# Changes to a nanobody against a bacterial Clp ATPase C-terminal domain-containing protein

The target was a bacterial Clp ATPase C-terminal domain-containing protein.

Target sequence: MLKEQLREIGKIQVSMLAKRLEDKNMDLALSDAALDFLAEVGYDPVYGARPLKRAIQKELETKIAKAILRGEFHNGDTIFVDVELERLSFKKAG

Starting nanobody, numbered sequentially: QVQLVESGGGLVQPGGSLRLSCAASGFTFSDYSMNWYRQVPGQGLEWVTSIDIDGTTYYADSVKGRFTVSRDNPKSTVSLQMNSLKPEDTGVYYCMALSEGKFLVFHWGQGTQVTVSS

Predicted complex (target, then binder):
Amino acid sequence: MLKEQLREIGKIQVSMLAKRLEDKNMDLALSDAALDFLAEVGYDPVYGARPLKRAIQKELETKIAKAILRGEFHNGDTIFVDVELERLSFKKAG
Amino acid sequence: QVQLVESGGGLVQPGGSLRLSCAASGFTFSDYSMNWYRQVPGQGLEWVTSIDIDGTTYYADSVKGRFTVSRDNPKSTVSLQMNSLKPEDTGVYYCMALSEGKFLVFHWGQGTQVTVSS
């Protein structure tokens, strides 16, 4: 499966997470590098793009949910997702 | 405040037509690609069509030749003309705006119901 195909699948999956966050009055902004990171960790030459949905759940959805519970994000915030030191970072200021 | 408001949904017979509209405010509309998704009963969210900032259009195979997407940047609207509707087109249709600058930014509408039933 080509990298570009994984990126497009990743955009669709991340947009669904963004929709759920909008229901909670939060916005999601994802860097191009973060999309590449998710495509890389979610690629498997045997299983293709199947692990990508799981990777997005683990690396984005669960981590954002925990950050909200810790009070790091509130209503009206935009959650900026980028890559720092080979990990996803989550910040609210641009 | 960012807002996307879909309209034009309704009940239609198979073979009929509907035109959906999505009105945008609170962001620079011309910088966003506009996308239509649908939530089909018993299934997940499905991409339907996209129109890029330069006006290039893309369609899912299941709607190609039947659906036409267009945008009107001065009015900040995107429209979806749906012809030759089938019962499998039934669902809630969502408009989604995507900006692909340094960050991918997503904005979603609240949806409009389309029901195709004999």

All structures and binding effects described here were predicted by computation, and none was measured at the bench.

## Variant 1: p.Phe103Tyr

With p.Phe103Tyr in CDR3, the nanobody was predicted to bind more tightly than the starting design. Phe103 had rested against target Ala29, Leu30, Ser31 and Phe80. Tyrosine kept that packing, reached target Gly94 and hydrogen-bonded to target Asp82. Its hydroxyl probably supplied a partner for the carboxylate while the ring continued to cover the strand surface. The change was carried forward.

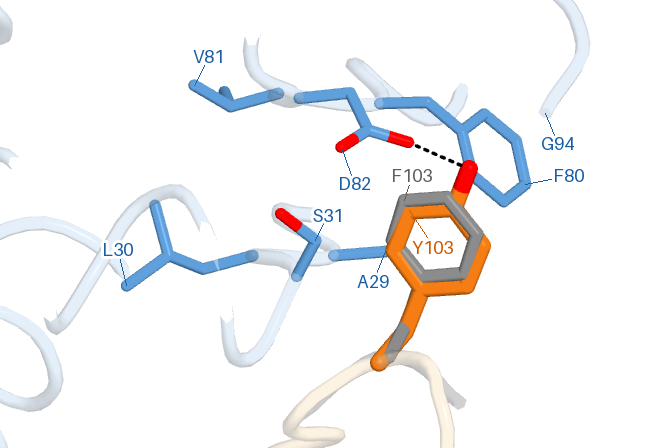
The p.Phe103Tyr site, with the old side chain in gray, the new one in orange, and target residues including Phe80, Asp82 and Gly94 in blue. Only one of the repeated predictions is pictured each time, with dashes for its possible hydrogen bonds; the discussion ignores those that don't recur across predictions.

## Variant 2: p.Lys102Arg

The CDR3 change p.Lys102Arg left predicted affinity about where it was. Lys102 had only grazed target Leu30, Ser31 and Asp32. Arg102 formed a main-chain hydrogen bond with the backbone of Asp32, and binder Tyr103 settled against target Asp82. These additions brought no clear benefit, so lysine stayed.

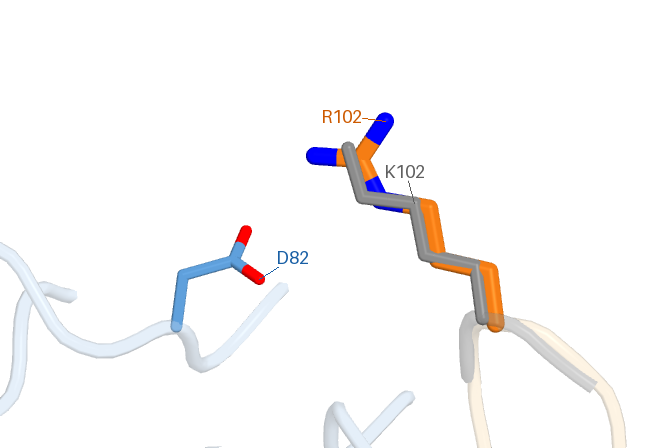
The p.Lys102Arg change, drawn with target Asp82.

## Variant 3: p.Tyr103Asp

Computed binding went down sharply with p.Tyr103Asp in CDR3. Tyrosine had covered the target patch around Ala29 and Phe80 and bonded to Asp82, whereas the aspartate variant could not be placed reliably. Losing the ring and bringing a negative charge near the target's carboxylate were both plausible causes. Tyr103 was retained.

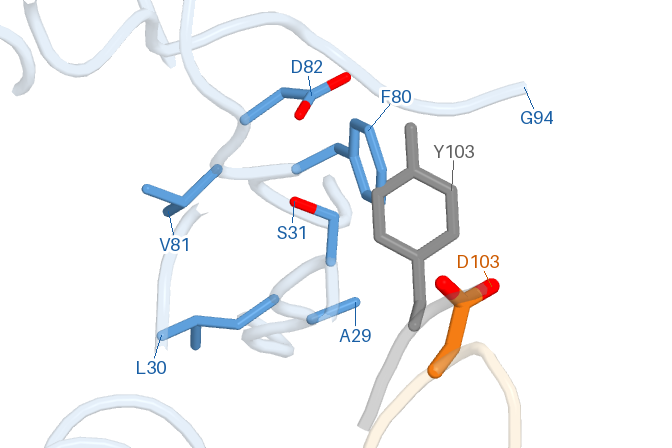
The p.Tyr103Asp change beside target Ala29, Leu30, Ser31, Phe80 and Asp82.

## Variant 4: p.Asp54Tyr

Predicted affinity rose with p.Asp54Tyr in CDR2. Neither residue made lasting contact with the target at this position. Elsewhere, binder Tyr103 gained packing against target Asp82, but that had also happened in variant 2 without benefit, so the contacts did not explain the gain. This became the best design so far, carrying Tyr54 and Tyr103.

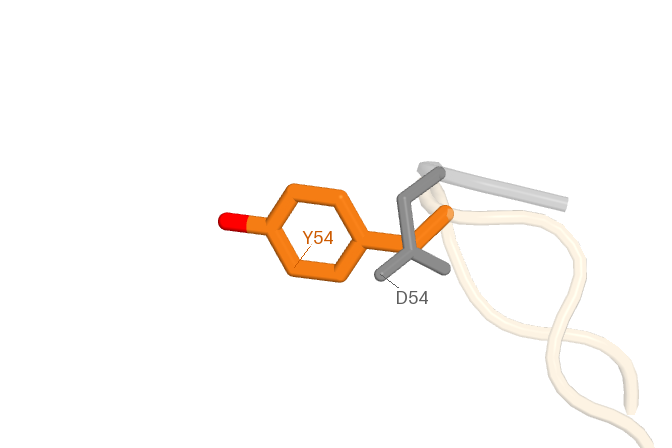
The p.Asp54Tyr change, with no target residue near enough to be drawn.

## Variant 5: p.Glu100Asp + p.Leu104Gln + p.Val105Gln

The modelled interaction got much weaker with p.Glu100Asp + p.Leu104Gln + p.Val105Gln, all in CDR3. Glu100 had formed a salt bridge with target Lys11. Leu104 had lain against target Lys11, Leu30 and Leu35 and paired its backbone with that of Leu30, while Val105 brushed target Leu28.

No dependable bound arrangement emerged, and the set was dropped. A shorter acid may have reached the lysine poorly, and glutamine may have suited the nonpolar patch less well, but the effects could not be separated.

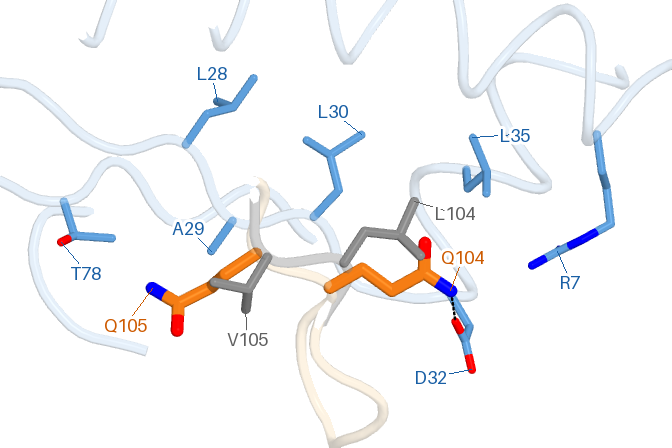
The p.Leu104Gln + p.Val105Gln changes near target Leu28, Leu30, Asp32 and Leu35.

## Variant 6: p.Ser99Tyr + p.Lys102Arg + p.Val105Ile

Combining p.Ser99Tyr + p.Lys102Arg + p.Val105Ile in CDR3 made the modelled interaction stronger. Position 99 had no persistent target contact before or after. Arg102 again replaced lysine's glancing contacts with a backbone hydrogen bond to target Asp32, and the light touch at position 105 shifted from target Leu28 to Ala29.

Arginine alone had made no clear difference in an earlier design, and no single change could be credited here. An effect on loop shape was possible but unproven. All three joined the best design so far.

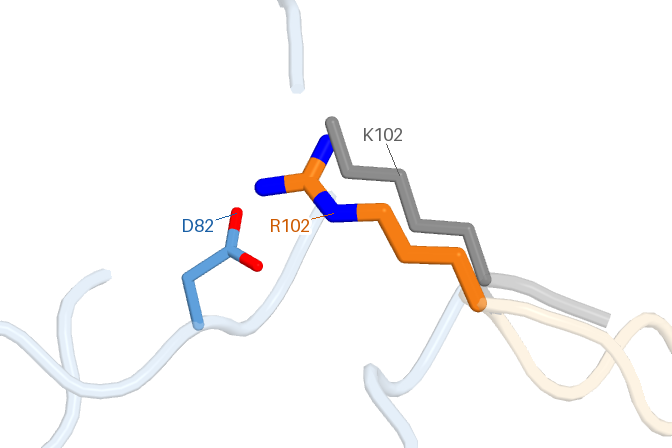
The p.Lys102Arg change from this combination, shown with target Asp82.

## Variant 7: p.Phe106Leu

After p.Phe106Leu in CDR3, predicted affinity fell steeply. Phe106 had lain against Val14, Ser15 and Ala18 on a target helix, and with leucine the complex could not be modelled with confidence. Since leucine is also hydrophobic, the result suggested that the ring's size and flat shape mattered. Phenylalanine stayed.

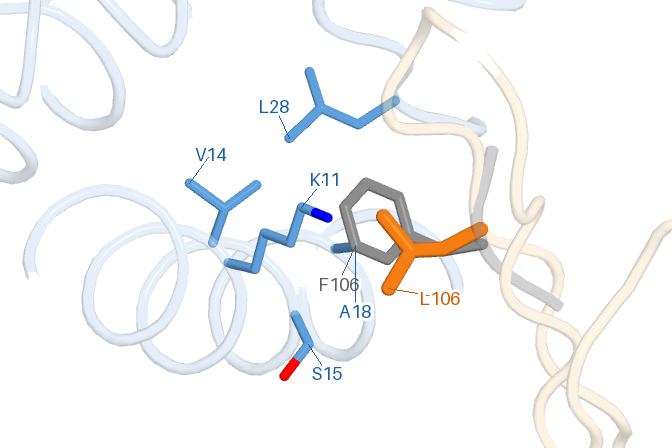
The p.Phe106Leu change beside target Val14, Ser15 and Ala18.

## Variant 8: p.Gly101Asp + p.Tyr103Asp + p.Phe106Ile

The CDR3 variant p.Gly101Asp + p.Tyr103Asp + p.Phe106Ile was predicted to bind far more weakly and was discarded. Its position on the target was uncertain. It lacked both the Tyr103 ring that had covered the target's strands and the Phe106 ring on the helix. It also put an acid where Gly101 had skimmed target Asp32, possibly adding repulsion. Asp103 had already been damaging alone, but each change's share here was unknown.

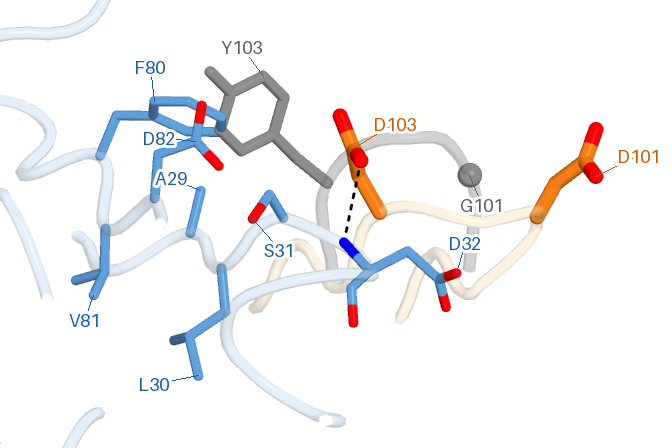
The p.Gly101Asp + p.Tyr103Asp changes with target Ser31, Asp32, Phe80 and Asp82.

## Variant 9: p.Phe106Tyr

Computed binding went down with p.Phe106Tyr in CDR3. The ring still met target Val14, Ser15 and Ala18, and tyrosine added a hydrogen bond to the backbone of target Lys11. Binder Leu104 also picked up packing against target Leu35. The contacts alone did not account for the loss, although stripping water from the hydroxyl may have cost more than its new bond returned. The change was not kept.

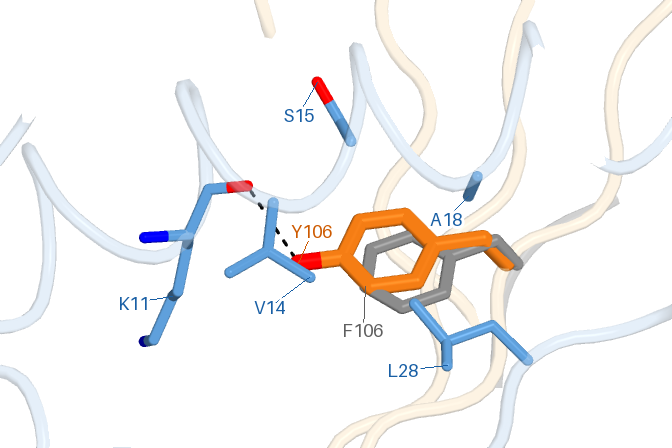
The p.Phe106Tyr change among target Lys11, Val14, Ser15 and Ala18.

## Variant 10: p.Leu98Gln + p.Phe106Val + p.His107Asn

A large fall in predicted affinity followed p.Leu98Gln + p.Phe106Val + p.His107Asn in CDR3. Gln98 traded leucine's faint contact with target Lys11 for a hydrogen bond to target Ser15. Val106 still touched Ser15 but no longer covered target Val14 or Ala18, and Asn107 lost histidine's marginal contact with target Glu22.

In the binder framework, Tyr37 lost its hydrogen bond to target Ser15, and Trp108 its packing against Glu22. Poorer coverage of the helix was a likely cause, though no change was isolated. None was carried forward.

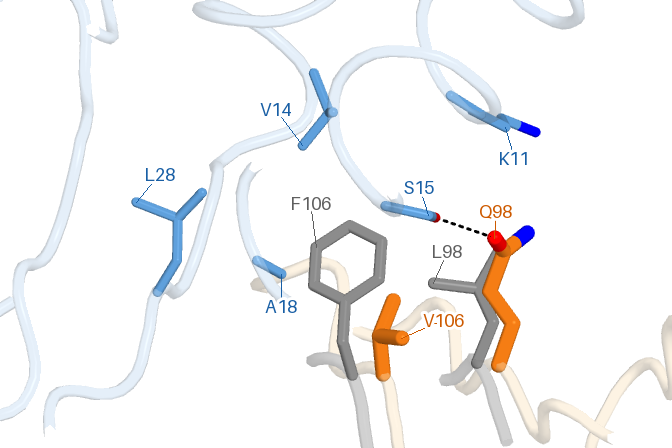
The p.Leu98Gln + p.Phe106Val changes with target Lys11, Val14, Ser15 and Ala18.

## Variant 11: p.Tyr103Leu

With p.Tyr103Leu in CDR3, the modelled interaction got much weaker. Leucine stayed against target Ser31 and Phe80 but gave up Ala29, Leu30, Gly94 and Asp82, including the hydrogen bond. A smaller, branched side chain apparently could not span this patch, and tyrosine remained.

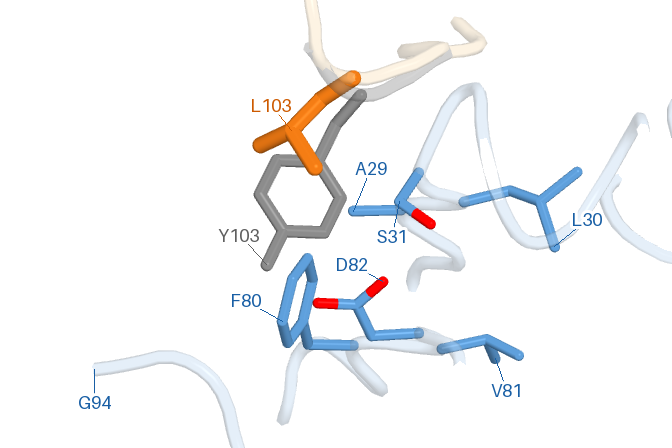
The p.Tyr103Leu change near target Ser31, Phe80 and Asp82.

## Variant 12: p.Met96Tyr

At the base of CDR3, p.Met96Tyr sent computed binding far down. Methionine had scarcely reached target Ser15, whereas tyrosine packed against it. Meanwhile, binder Tyr37 lost its hydrogen bond to that serine, binder Trp47 came off target Ile12, and binder Arg102 lost its backbone bond to target Asp32. The rigid, bulky ring may have shifted how the nanobody sat. Met96 was kept.

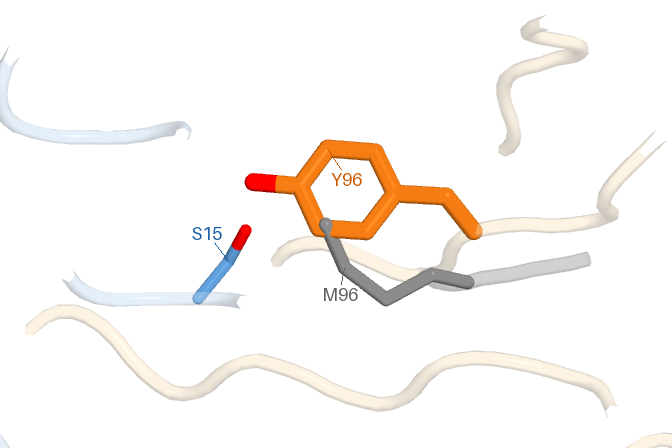
The p.Met96Tyr change next to target Ser15.

## Variant 13: p.Leu98Asp

The nanobody carrying p.Leu98Asp in CDR3 was predicted to bind much more weakly. Leu98 had made only slight contact with target Lys11, yet its replacement left no trustworthy model of the complex, despite the opposite charges of aspartate and lysine. So small a contact did not explain the loss. Leucine may have supported the loop or occupied a spot too sheltered for a charge, and it was retained.

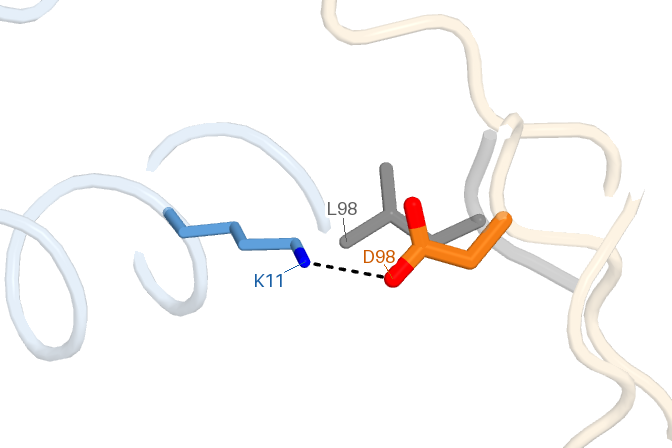
The p.Leu98Asp change next to target Lys11.

## Variant 14: p.Glu100Asp + p.Tyr103Lys + p.Phe106Ser

Predicted affinity fell heavily with p.Glu100Asp + p.Tyr103Lys + p.Phe106Ser in CDR3. The set shortened the acid that had packed and formed a salt bridge with target Lys11, and it replaced the rings facing target Phe80 and Val14 with polar side chains. No reliable placement was found. Lost aromatic packing probably contributed, but no one change could be blamed, and all were dropped.

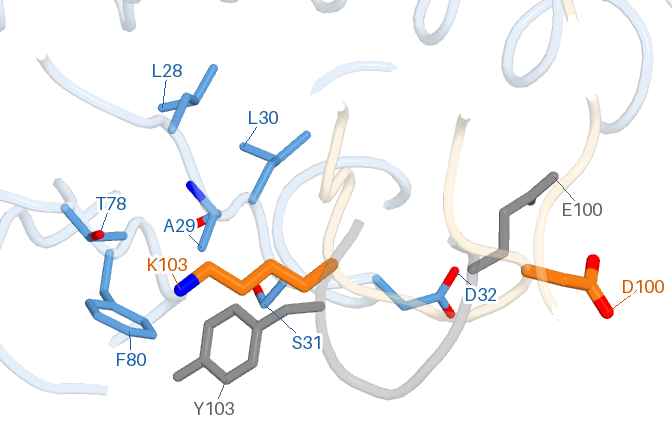
The p.Glu100Asp + p.Tyr103Lys changes laid onto the earlier design's pose, with target Ala29, Leu30, Asp32 and Phe80.

## Variant 15: p.Leu104Trp

The CDR3 change p.Leu104Trp weakened the modelled interaction. Tryptophan preserved leucine's backbone pairing with target Leu30, packed against target Lys11 and Leu35, and hydrogen-bonded to target Asp32. Binder Leu98 also gained packing against Lys11.

In exchange, binder Tyr37 lost its bond to target Ser15, while binder Glu100 and Tyr103 lost packing against target Lys11 and Asp82, respectively. Making room for the indole seemed to disturb the fit elsewhere, and leucine stayed.

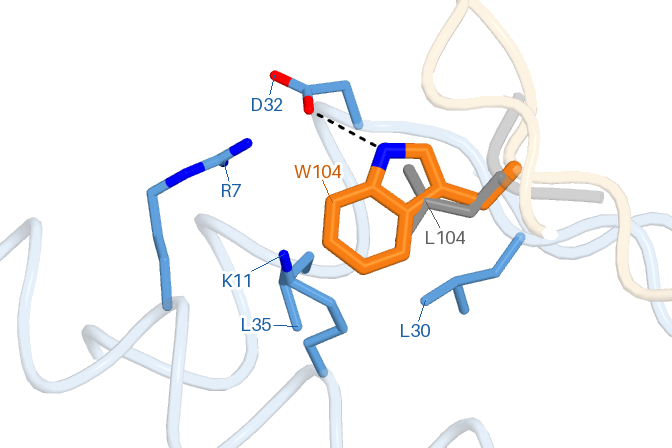
The p.Leu104Trp change among target Lys11, Leu30, Asp32 and Leu35.

## Variant 16: p.Tyr103His

Computed binding dropped a long way with p.Tyr103His in CDR3. Histidine maintained contact with target Ala29, Leu30, Ser31 and Phe80 but lost Gly94 and both the packing and hydrogen bond with Asp82. Its smaller, more polar ring probably covered the patch less well and fell short of the carboxylate. The change was not adopted.

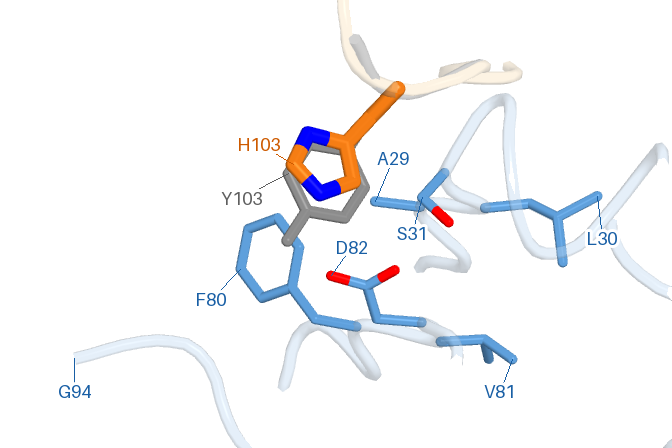
The p.Tyr103His change with target Ala29, Phe80, Asp82 and Gly94.

## The best design overall

Variant 6 was the best overall, carrying p.Asp54Tyr + p.Ser99Tyr + p.Lys102Arg + p.Phe103Tyr + p.Val105Ile. It was predicted to bind far more tightly than the starting nanobody, with a confidently modelled interface.

Final sequence: QVQLVESGGGLVQPGGSLRLSCAASGFTFSDYSMNWYRQVPGQGLEWVTSIDIYGTTYYADSVKGRFTVSRDNPKSTVSLQMNSLKPEDTGVYYCMALYEGRYLIFHWGQGTQVTVSS

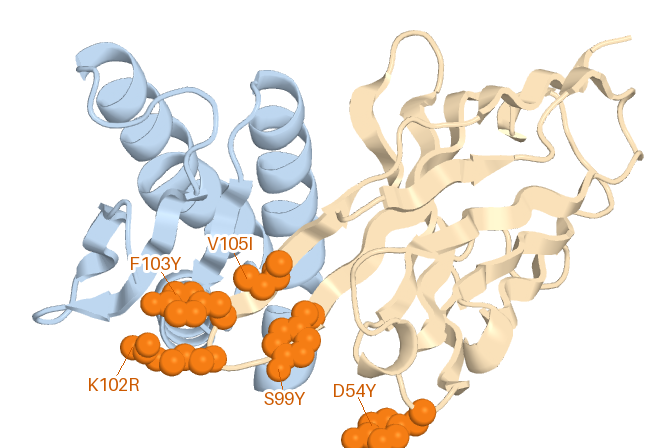
The whole final complex, with the target in pale blue, the binder in pale orange and the side chains that differ from the start as orange spheres.

## What this target wants from a binder

The predictions favored two distinct aromatic residues in CDR3. Position 103 did best with tyrosine, whose ring covered the target's strands and whose hydroxyl could reach Asp82. Position 106 did best with phenylalanine against target Val14, Ser15 and Ala18. Around them, binder Arg102 and Leu104 paired their backbones with target Asp32 and Leu30, and binder Glu100 formed a salt bridge with target Lys11, although it was never changed alone.

The framework residues Tyr37, Leu45, Trp47, Tyr94 and Trp108 covered the target helix from Ile12 to Glu22 with aromatic and nonpolar side chains. They were not varied, but every variant seen to lose the hydrogen bond from Tyr37 to target Ser15 had lower predicted affinity. Binder Tyr54 and the variant 6 combination were favored for reasons the contacts left unclear.

The predictions argued against smaller or charged residues at 103, leucine or tyrosine at 106, aspartate at 98, and bulky rings at 96 or 104. Extra contacts were not enough by themselves, since several variants gained a hydrogen bond while computed binding went down.